The target, a bacterial DUF2577 domain-containing protein or one domain of it: MNGYEQIIKLMRQQGEVNNLPVPRLAEMTAPAECDIGDLILDSDDLLVADHLKGELKKGDTVLVQRVNDETYAIIERLVEL

The starting design, a 66-residue minibinder: SNEEDLKETVKRFLRAYAAGDSERAEEALVEIALIQKEIAEENGMSPLEIIKLLIKVAEEARRELQ

Computed backbone of the complex, before any changes:
């Protein structure tokens, strides 16, 4: 791991991330369920960009960002080749 | 401006992601967070307000890359 990669990793892990979390990739496990790595969120925990409403399905990769302790927002759907 | 910087950084993320360049994509995500922090601090924005801005900016960035 080079020095630049170490700096990037540290920034994700430190207080800058906690104050305004870094957007991260996540996977939809159902139309209203999203796996963010350490837990699966459902419609009670999720906000979605208006243009994505009703468009997400299992297997979609999305960009998410934490809003607060209880809520994550799905920012964008990402296309894979 | 900071908002234009945010949009250009989102475009860099989208291009890196589409190219399969995980390292460049991760770098861009970190920069997106830093620019968001600066915008929110300068304008007194709540977490939800800055996320609504990010959604708007990301849509603009995607459209410009089409």
């Amino acid at each position: 791991m080079n020095g630049y990669e170490q700096i990037i990793k540290l920034m994700r892990q430190q207080g800058e991330v906690n104050n305004l979390p870094v957007p991260r990739l996540a996977e939809m496990t159902a139309p209203a369920e999203c796996d963010i790595g350490d837990l699966i969120l459902d419609s009670d925990d999720l906000l979605v960009a208006d243009h994505l409403k009703g468009e997400l399905k299992k297997g979609d990769t999305v960009l998410v960002q934490r809003v607060n302790d209880e809520t994550y927002a799905i920012i964008e759907r990402l296309v894979e080749l | 401006s900071n908002e234009e910087d945010l949009k250009e950084t989102v475009k860099r993320f989208l291009r890196a992601y589409a190219a399969g360049d995980s390292e460049r994509a991760e770098e861009a995500l970190v920069e997106i967070a830093l620019i968001q922090k600066e915008i929110a601090e300068e304008n007194g924005m709540s977490p939800l307000e800055i996320i609504k801005l990010l959604i708007k900016v990301a849509e603009e960035a995607r459209r410009e890359l089409q």

The site ran across the target's strands, including L25, L63, Q65, V67 and I75, and took in a helix and the loop from L20 to P23 on one side and the C-terminal tail on the other. The binder began with three helices against it. Helix 1 lay on target L25, L63 and L78, helix 2 on the N-terminal helix and the loop, and helix 3 on the strands. All structures and binding outcomes here were computed, and none was measured.

Round 1 tried E27F in binder helix 2, and the predicted outcome was a complex about as stable as before. E27 had rested against target Y4. The phenylalanine kept that contact, added a backbone hydrogen bond to Y4 and reached E5 and I8. The extra contacts brought no clear benefit, and the starting design was kept.

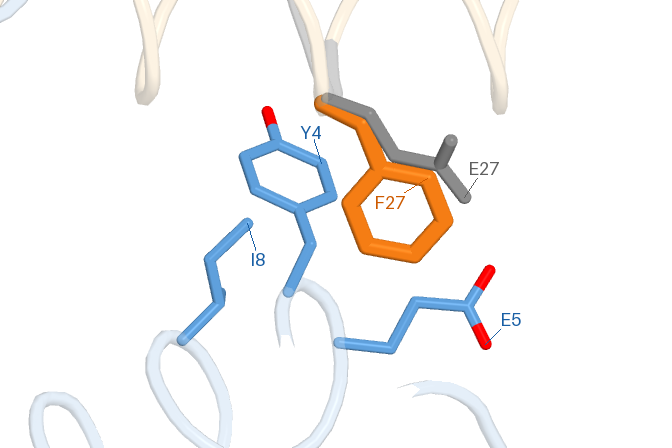
E27F beside target Y4, E5 and I8, with the old binder laid onto the new pose; in close-ups the old side chain is gray, the new one orange and target residues blue. Each close-up shows one of several predicted models, with close polar atoms joined by dashes; the description keeps to bonds found in a majority of the models.

Round 2 combined Y17F in helix 1 with I55Q in helix 3, and the pair was predicted to leave the binder holding the target more tightly. F17 touched target L25 and L78 as the tyrosine had, without bringing a hydroxyl to those nonpolar neighbors. Q55 kept the isoleucine's contacts with target A49 and I75 and added a hydrogen bond to the backbone of I74. A glutamine can lay its methylenes on a greasy surface while its amide pairs with an exposed strand edge. This round could not divide the credit, and both substitutions were carried forward.

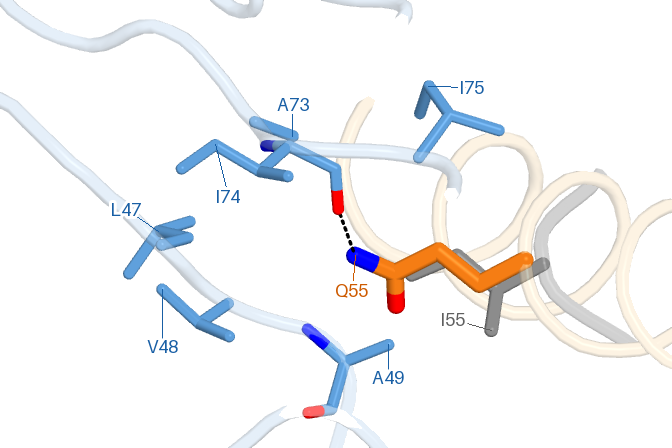
I55Q among target L47, V48, A49, A73, I74 and I75.

Round 3 made F13L in helix 1. Judged against the best design so far, the variant's predicted hold on the target was far looser. F13 had spanned target L63 and L78, whereas leucine reached only L63, and binder L29 lost its own contact with L63. Leucine is also hydrophobic, so the likely shortfall was the size and flat shape needed to fill this patch. F13 stayed.

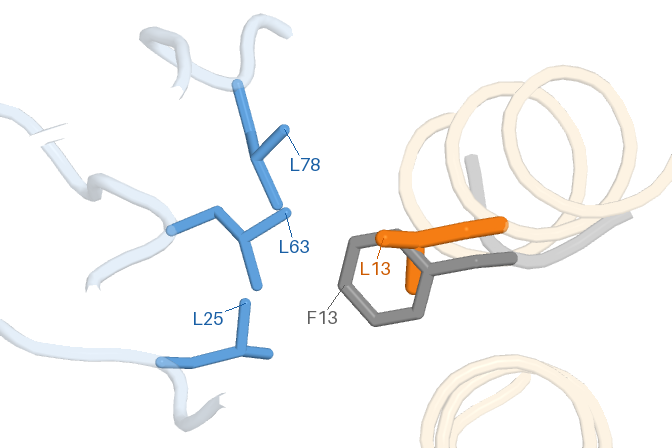
F13L with target L25, L63 and L78.

Round 4 engineered P47M into helix 3, and it tightened the modelled binding. The proline had only grazed target V67. Methionine lay against target E16, V17 and L20, where the helix gives way to the loop. Binder Q36 and I51 also picked up L20, although I51 let go of A73 and I75. A long, flexible, nonpolar side chain seemed to suit this corner, reaching surface that proline could not. M47 was carried forward.

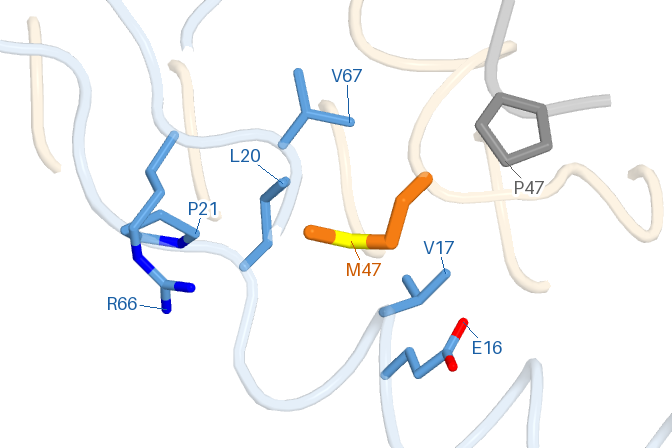
P47M with target E16, V17, L20, P21, R66 and V67.

In round 5, predicted binding was essentially preserved under E59Q, in helix 3. The glutamate had both touched and hydrogen-bonded to target H51, and the glutamine only touched it. Neither the charge nor that bond appeared to be worth much, perhaps because water competes well for such pairs. The substitution was not adopted.

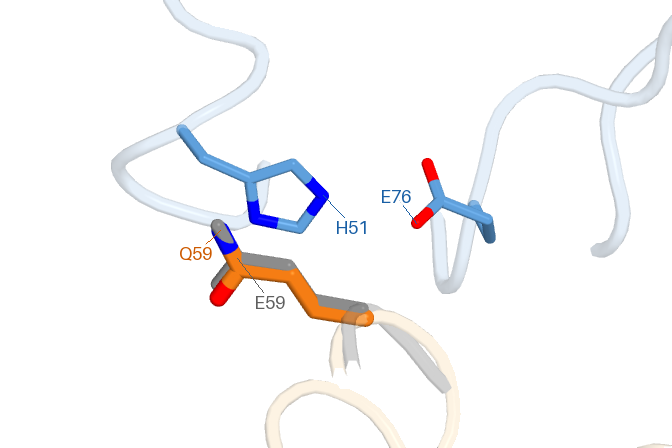
E59Q near target H51 and E76.

With R15E in round 6, the computed association seemed to hold. Arginine and glutamate alike made only glancing contact with target L81 from this spot on helix 1. The position probably lay too far out for even a charge reversal to matter, and R15 was kept.

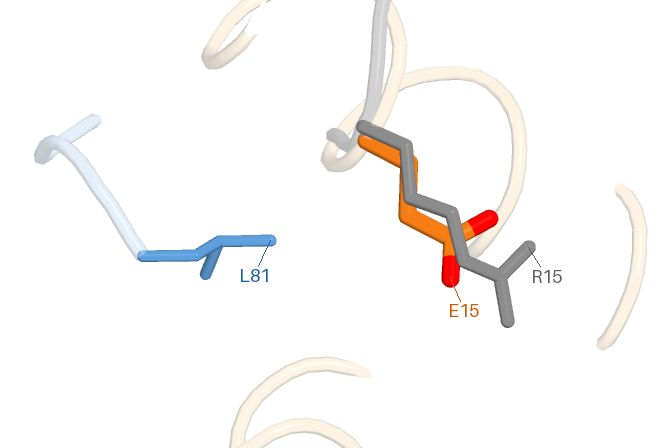
R15E near target L81.

Round 7 tried R62E in helix 3, and the predicted outcome was a greatly destabilized complex. R62 had formed a salt bridge with target E76. The glutamate still lay against E76, but now set one negative charge beside another, which plausibly explained much of the loss. Farther off, binder M47 came away from target V17 and L20, and binder V30 from V22. The arginine stayed.

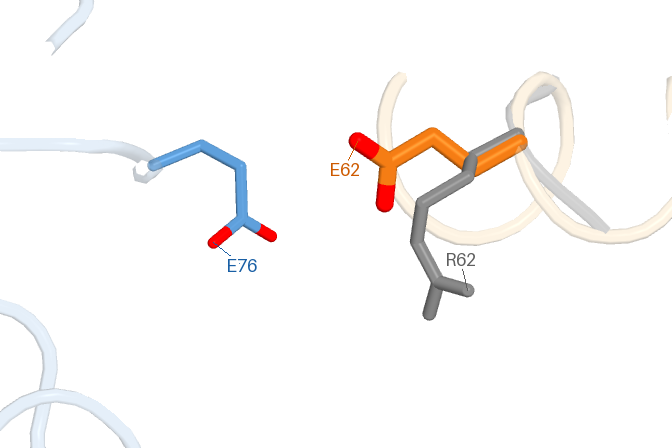
R62E beside target E76, with the old binder laid onto the new pose.

Round 8 made E59G, which was expected to leave the binder attached about as tightly as before. Glycine gave up the hydrogen bond and the packing with target H51, and hardly met H51 or E76. Together with round 5, this suggested that the side chain at 59 contributed little. The best design so far was unchanged.

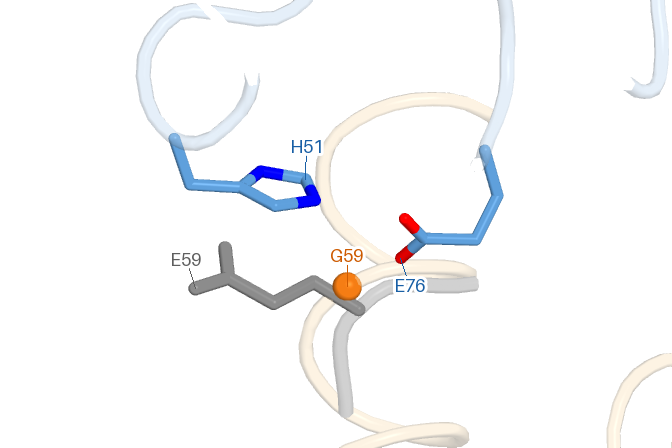
E59G near target H51 and E76.

Round 9 put A40I into helix 2, and the variant's modelled hold was looser than that of the best design so far. The alanine had sat against target V17, but the larger isoleucine found no lasting contact. Binder M47 also lost V17, and Q36 lost target L20. The branched side chain may have been too bulky for a close approach to the target helix. A40 was retained.

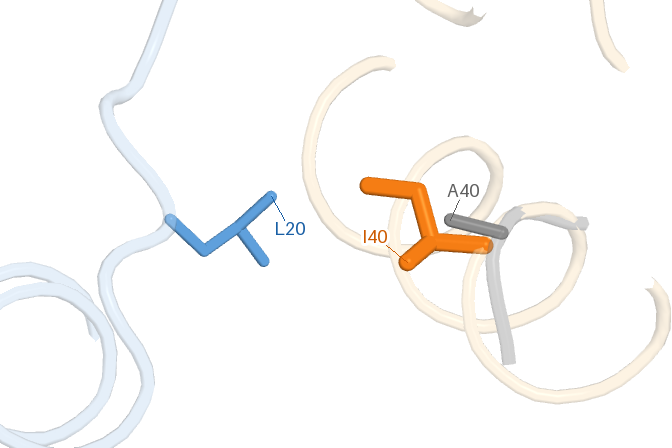
A40I near target L20, with the old binder laid onto the new pose.

Round 10 introduced K37Q in helix 2, and it roughly preserved predicted binding. The lysine had stretched along target V17, N18 and L20 and hydrogen-bonded to the backbone of N18. Glutamine kept only V17 and L20, so the link to N18 looked dispensable. K37 remained.

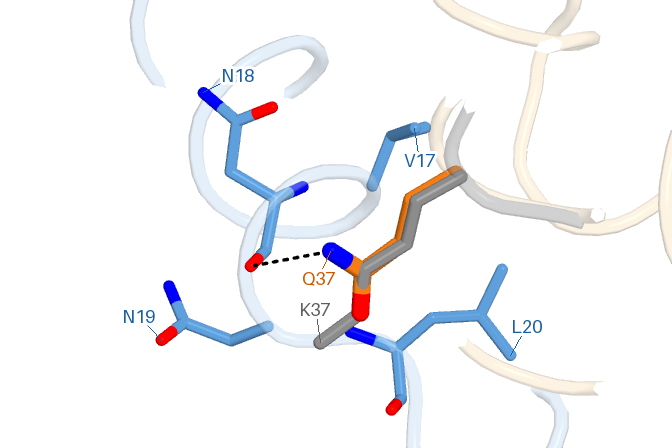
K37Q with target V17, N18, N19 and L20.

In round 11, computed binding under K37M was about the same as with lysine. Methionine covered target V17, N18 and L20 without the hydrogen bond. Charged, polar and nonpolar residues had now fared alike here, probably because each offered an unbranched stem to lay on V17 and L20. The lysine was again kept.

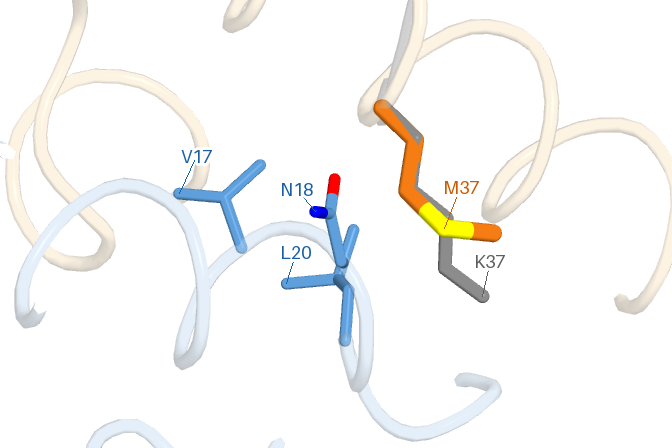
K37M with target V17, N18 and L20.

With L65Y in round 12, near the end of helix 3, the predicted association improved. Leucine had only brushed L81, the target's last residue, while the tyrosine ring settled against it. Binder L14 and F17 joined it on L81, and R62 gained a hydrogen bond to the backbone of target R77, though E59 lost its bond to H51. The ring apparently helped gather the target's tail between helices 1 and 3. Y65 was carried forward.

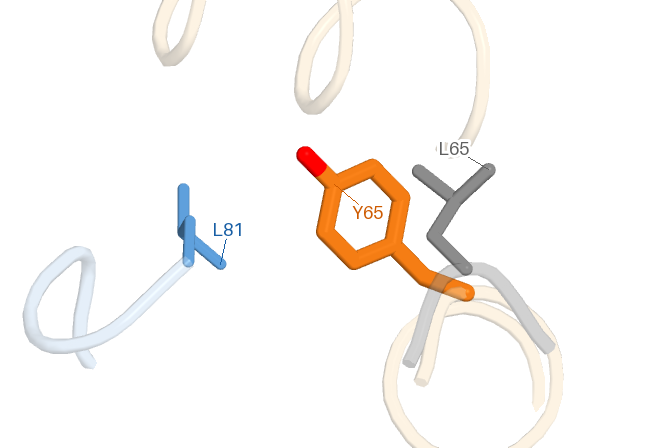
L65Y beside target L81.

Round 13 tried Y65W, and the computed outcome was a less stable complex. Tryptophan made only slight contact with target L81, much as leucine had, and the return of binder E59's bond to H51 did not compensate. Fit seemed to count for more than hydrophobic bulk, since only tyrosine among the three sat well on L81. Y65 stayed.

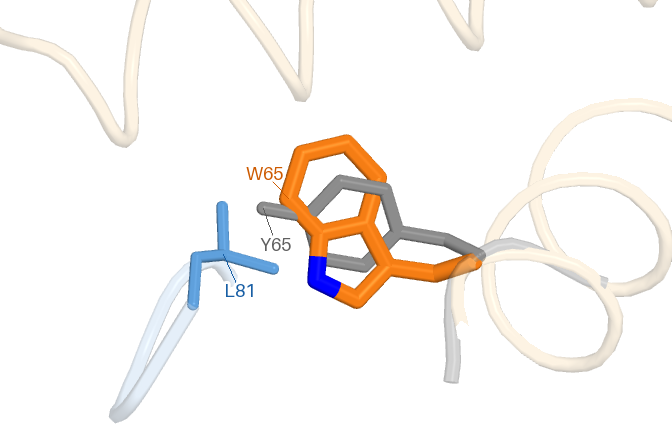
Y65W near target L81, with the old binder laid onto the new pose.

Round 14 paired L54M with A58N in helix 3, and together they were predicted to leave the binder gripping far less tightly. L54 had rested on target I75, but methionine had no consistent partner. A58 had been at the fringe of target I75 and E76, and asparagine hydrogen-bonded to the backbone of I75. The binder shifted on the target, pulling L14 and F17 off target L81 and Q36 off L20. Lost packing at 54, crowding at 58 or both could have been responsible. Neither substitution was kept.

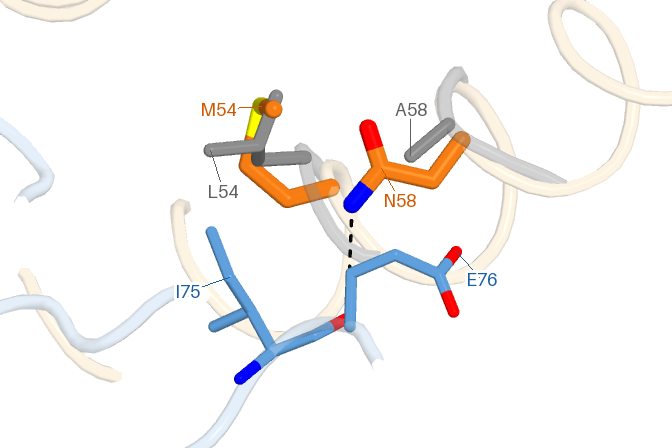
L54M and A58N near target I75 and E76, with the old binder laid onto the new pose.

Round 15 made Q36G in helix 2. Against the best design so far, its predicted hold was far looser. Q36 had leaned on target L20 and hydrogen-bonded to target Q65, linking the loop to a strand. The glycine variant could not be placed on the target with any confidence, so its contacts were unknown. Glycine would remove both interactions and might also weaken the helix. Q36 was retained.

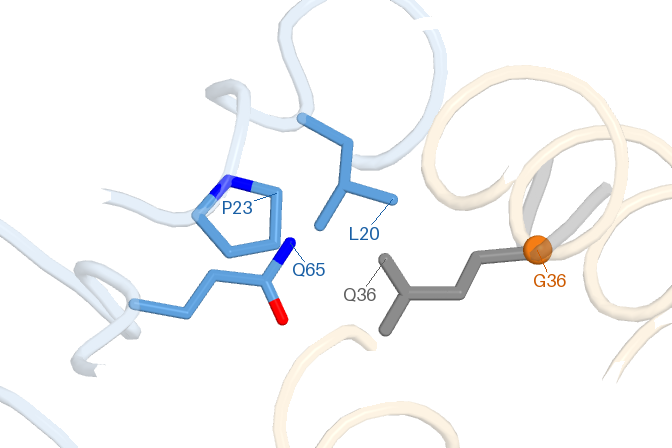
Q36G with target L20, P23 and Q65, the variant laid onto the earlier design's pose.

Round 16 built F17W into helix 1, and it loosened the modelled binding. F17 had touched target L25, L78 and L81. Tryptophan kept the first two and added T61 and V79, but lost L81. Binder R62 also lost L81, along with its hydrogen bonds to the backbone of target R77 and V79. The larger ring may have nudged the tail out of place, and F17 was kept.

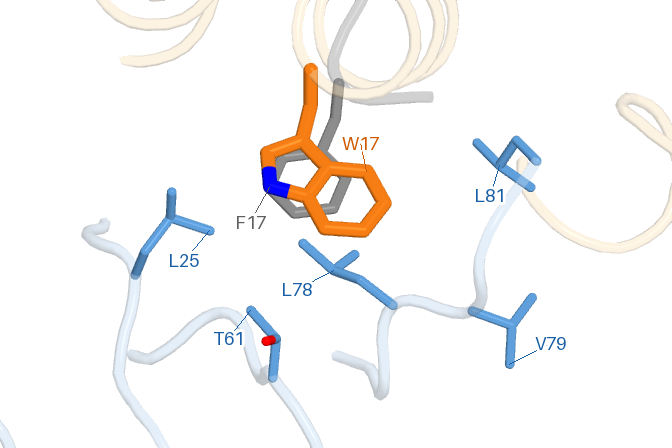
F17W among target L25, T61, L78, V79 and L81.

In round 17, predicted binding was severely impaired under Q55I, which restored the starting residue. By then Q55 was hydrogen-bonding to the backbones of both target L47 and I74. Isoleucine kept the contacts with A49 and I75 but could make neither bond. Elsewhere binder F13 lost target L63, and the loop residues G44 and S46 lost target Q13. This isolated one half of round 2 and showed that Q55 mattered in this background, most likely through its amide. The glutamine stayed.

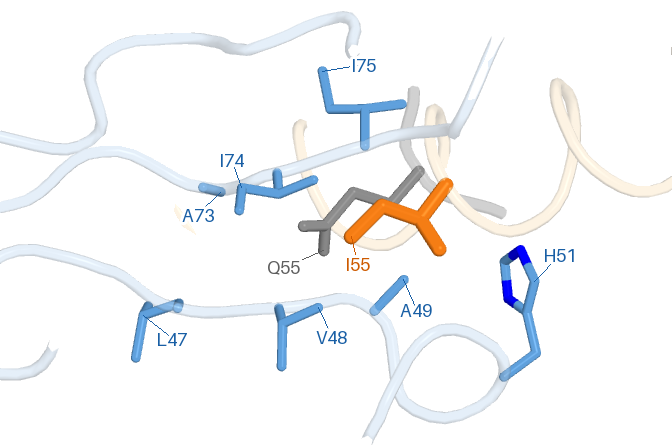
Q55I among target L47, V48, A49, H51, A73, I74 and I75.

With F13L in round 18, now alongside M47 and Y65, the computed association deteriorated sharply. As in round 3, leucine kept target L63 but missed L78, and binder L29 came off L63. This time binder L14 and F17 also lost target L81, suggesting that the phenylalanine helped support the packing around the tail. F13 was retained.

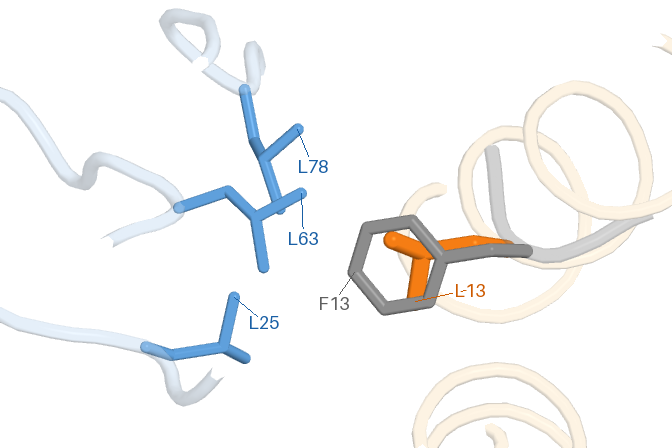
F13L with target L25, L63 and L78.

The best design overall was the one from round 12. It carried Y17F, P47M, I55Q and L65Y, and was predicted to bind far better than the starting design, with a confidently modelled interface.

Its sequence: SNEEDLKETVKRFLRAFAAGDSERAEEALVEIALIQKEIAEENGMSMLEIIKLLQKVAEEARREYQ

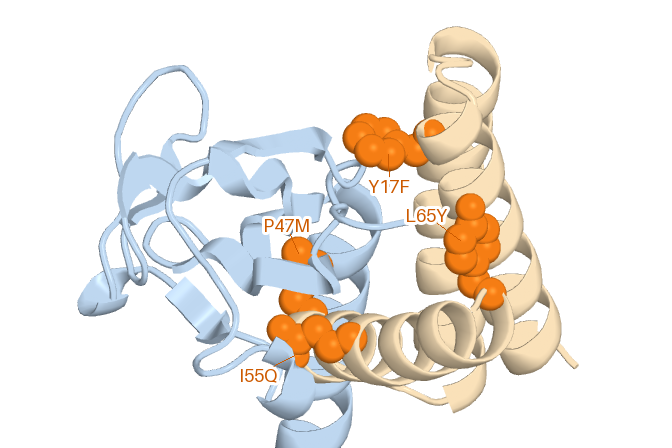
The whole final complex, with the target pale blue, the binder pale orange and the side chains that differ from the start as orange spheres.

The predictions favored a binder that covered the target's nonpolar patches with closely fitting side chains. Toward the tail, that meant phenylalanine at binder position 13 across target L63 and L78, phenylalanine at 17 on L25, L78 and L81, and tyrosine at 65 on L81. Around target V17 and L20, it meant methionine at 47 and a small residue at 40. The favored polar residues were glutamine at 55 for the backbone of target L47 and I74, glutamine at 36 for target L20 and Q65, and arginine at 62 beside target E76 and the backbone of the tail. Binder positions 15, 27, 37 and 59 tolerated the substitutions tried, without clear gain.

The predictions argued against leucine at 13, tryptophan at 17 or 65, glycine at 36, isoleucine at 40 or 55, a negative charge at 62, and the combination of M54 with N58. Added bulk or an added hydrogen bond was not enough on its own, and the favored residues were generally those that also let their neighbors stay on the target.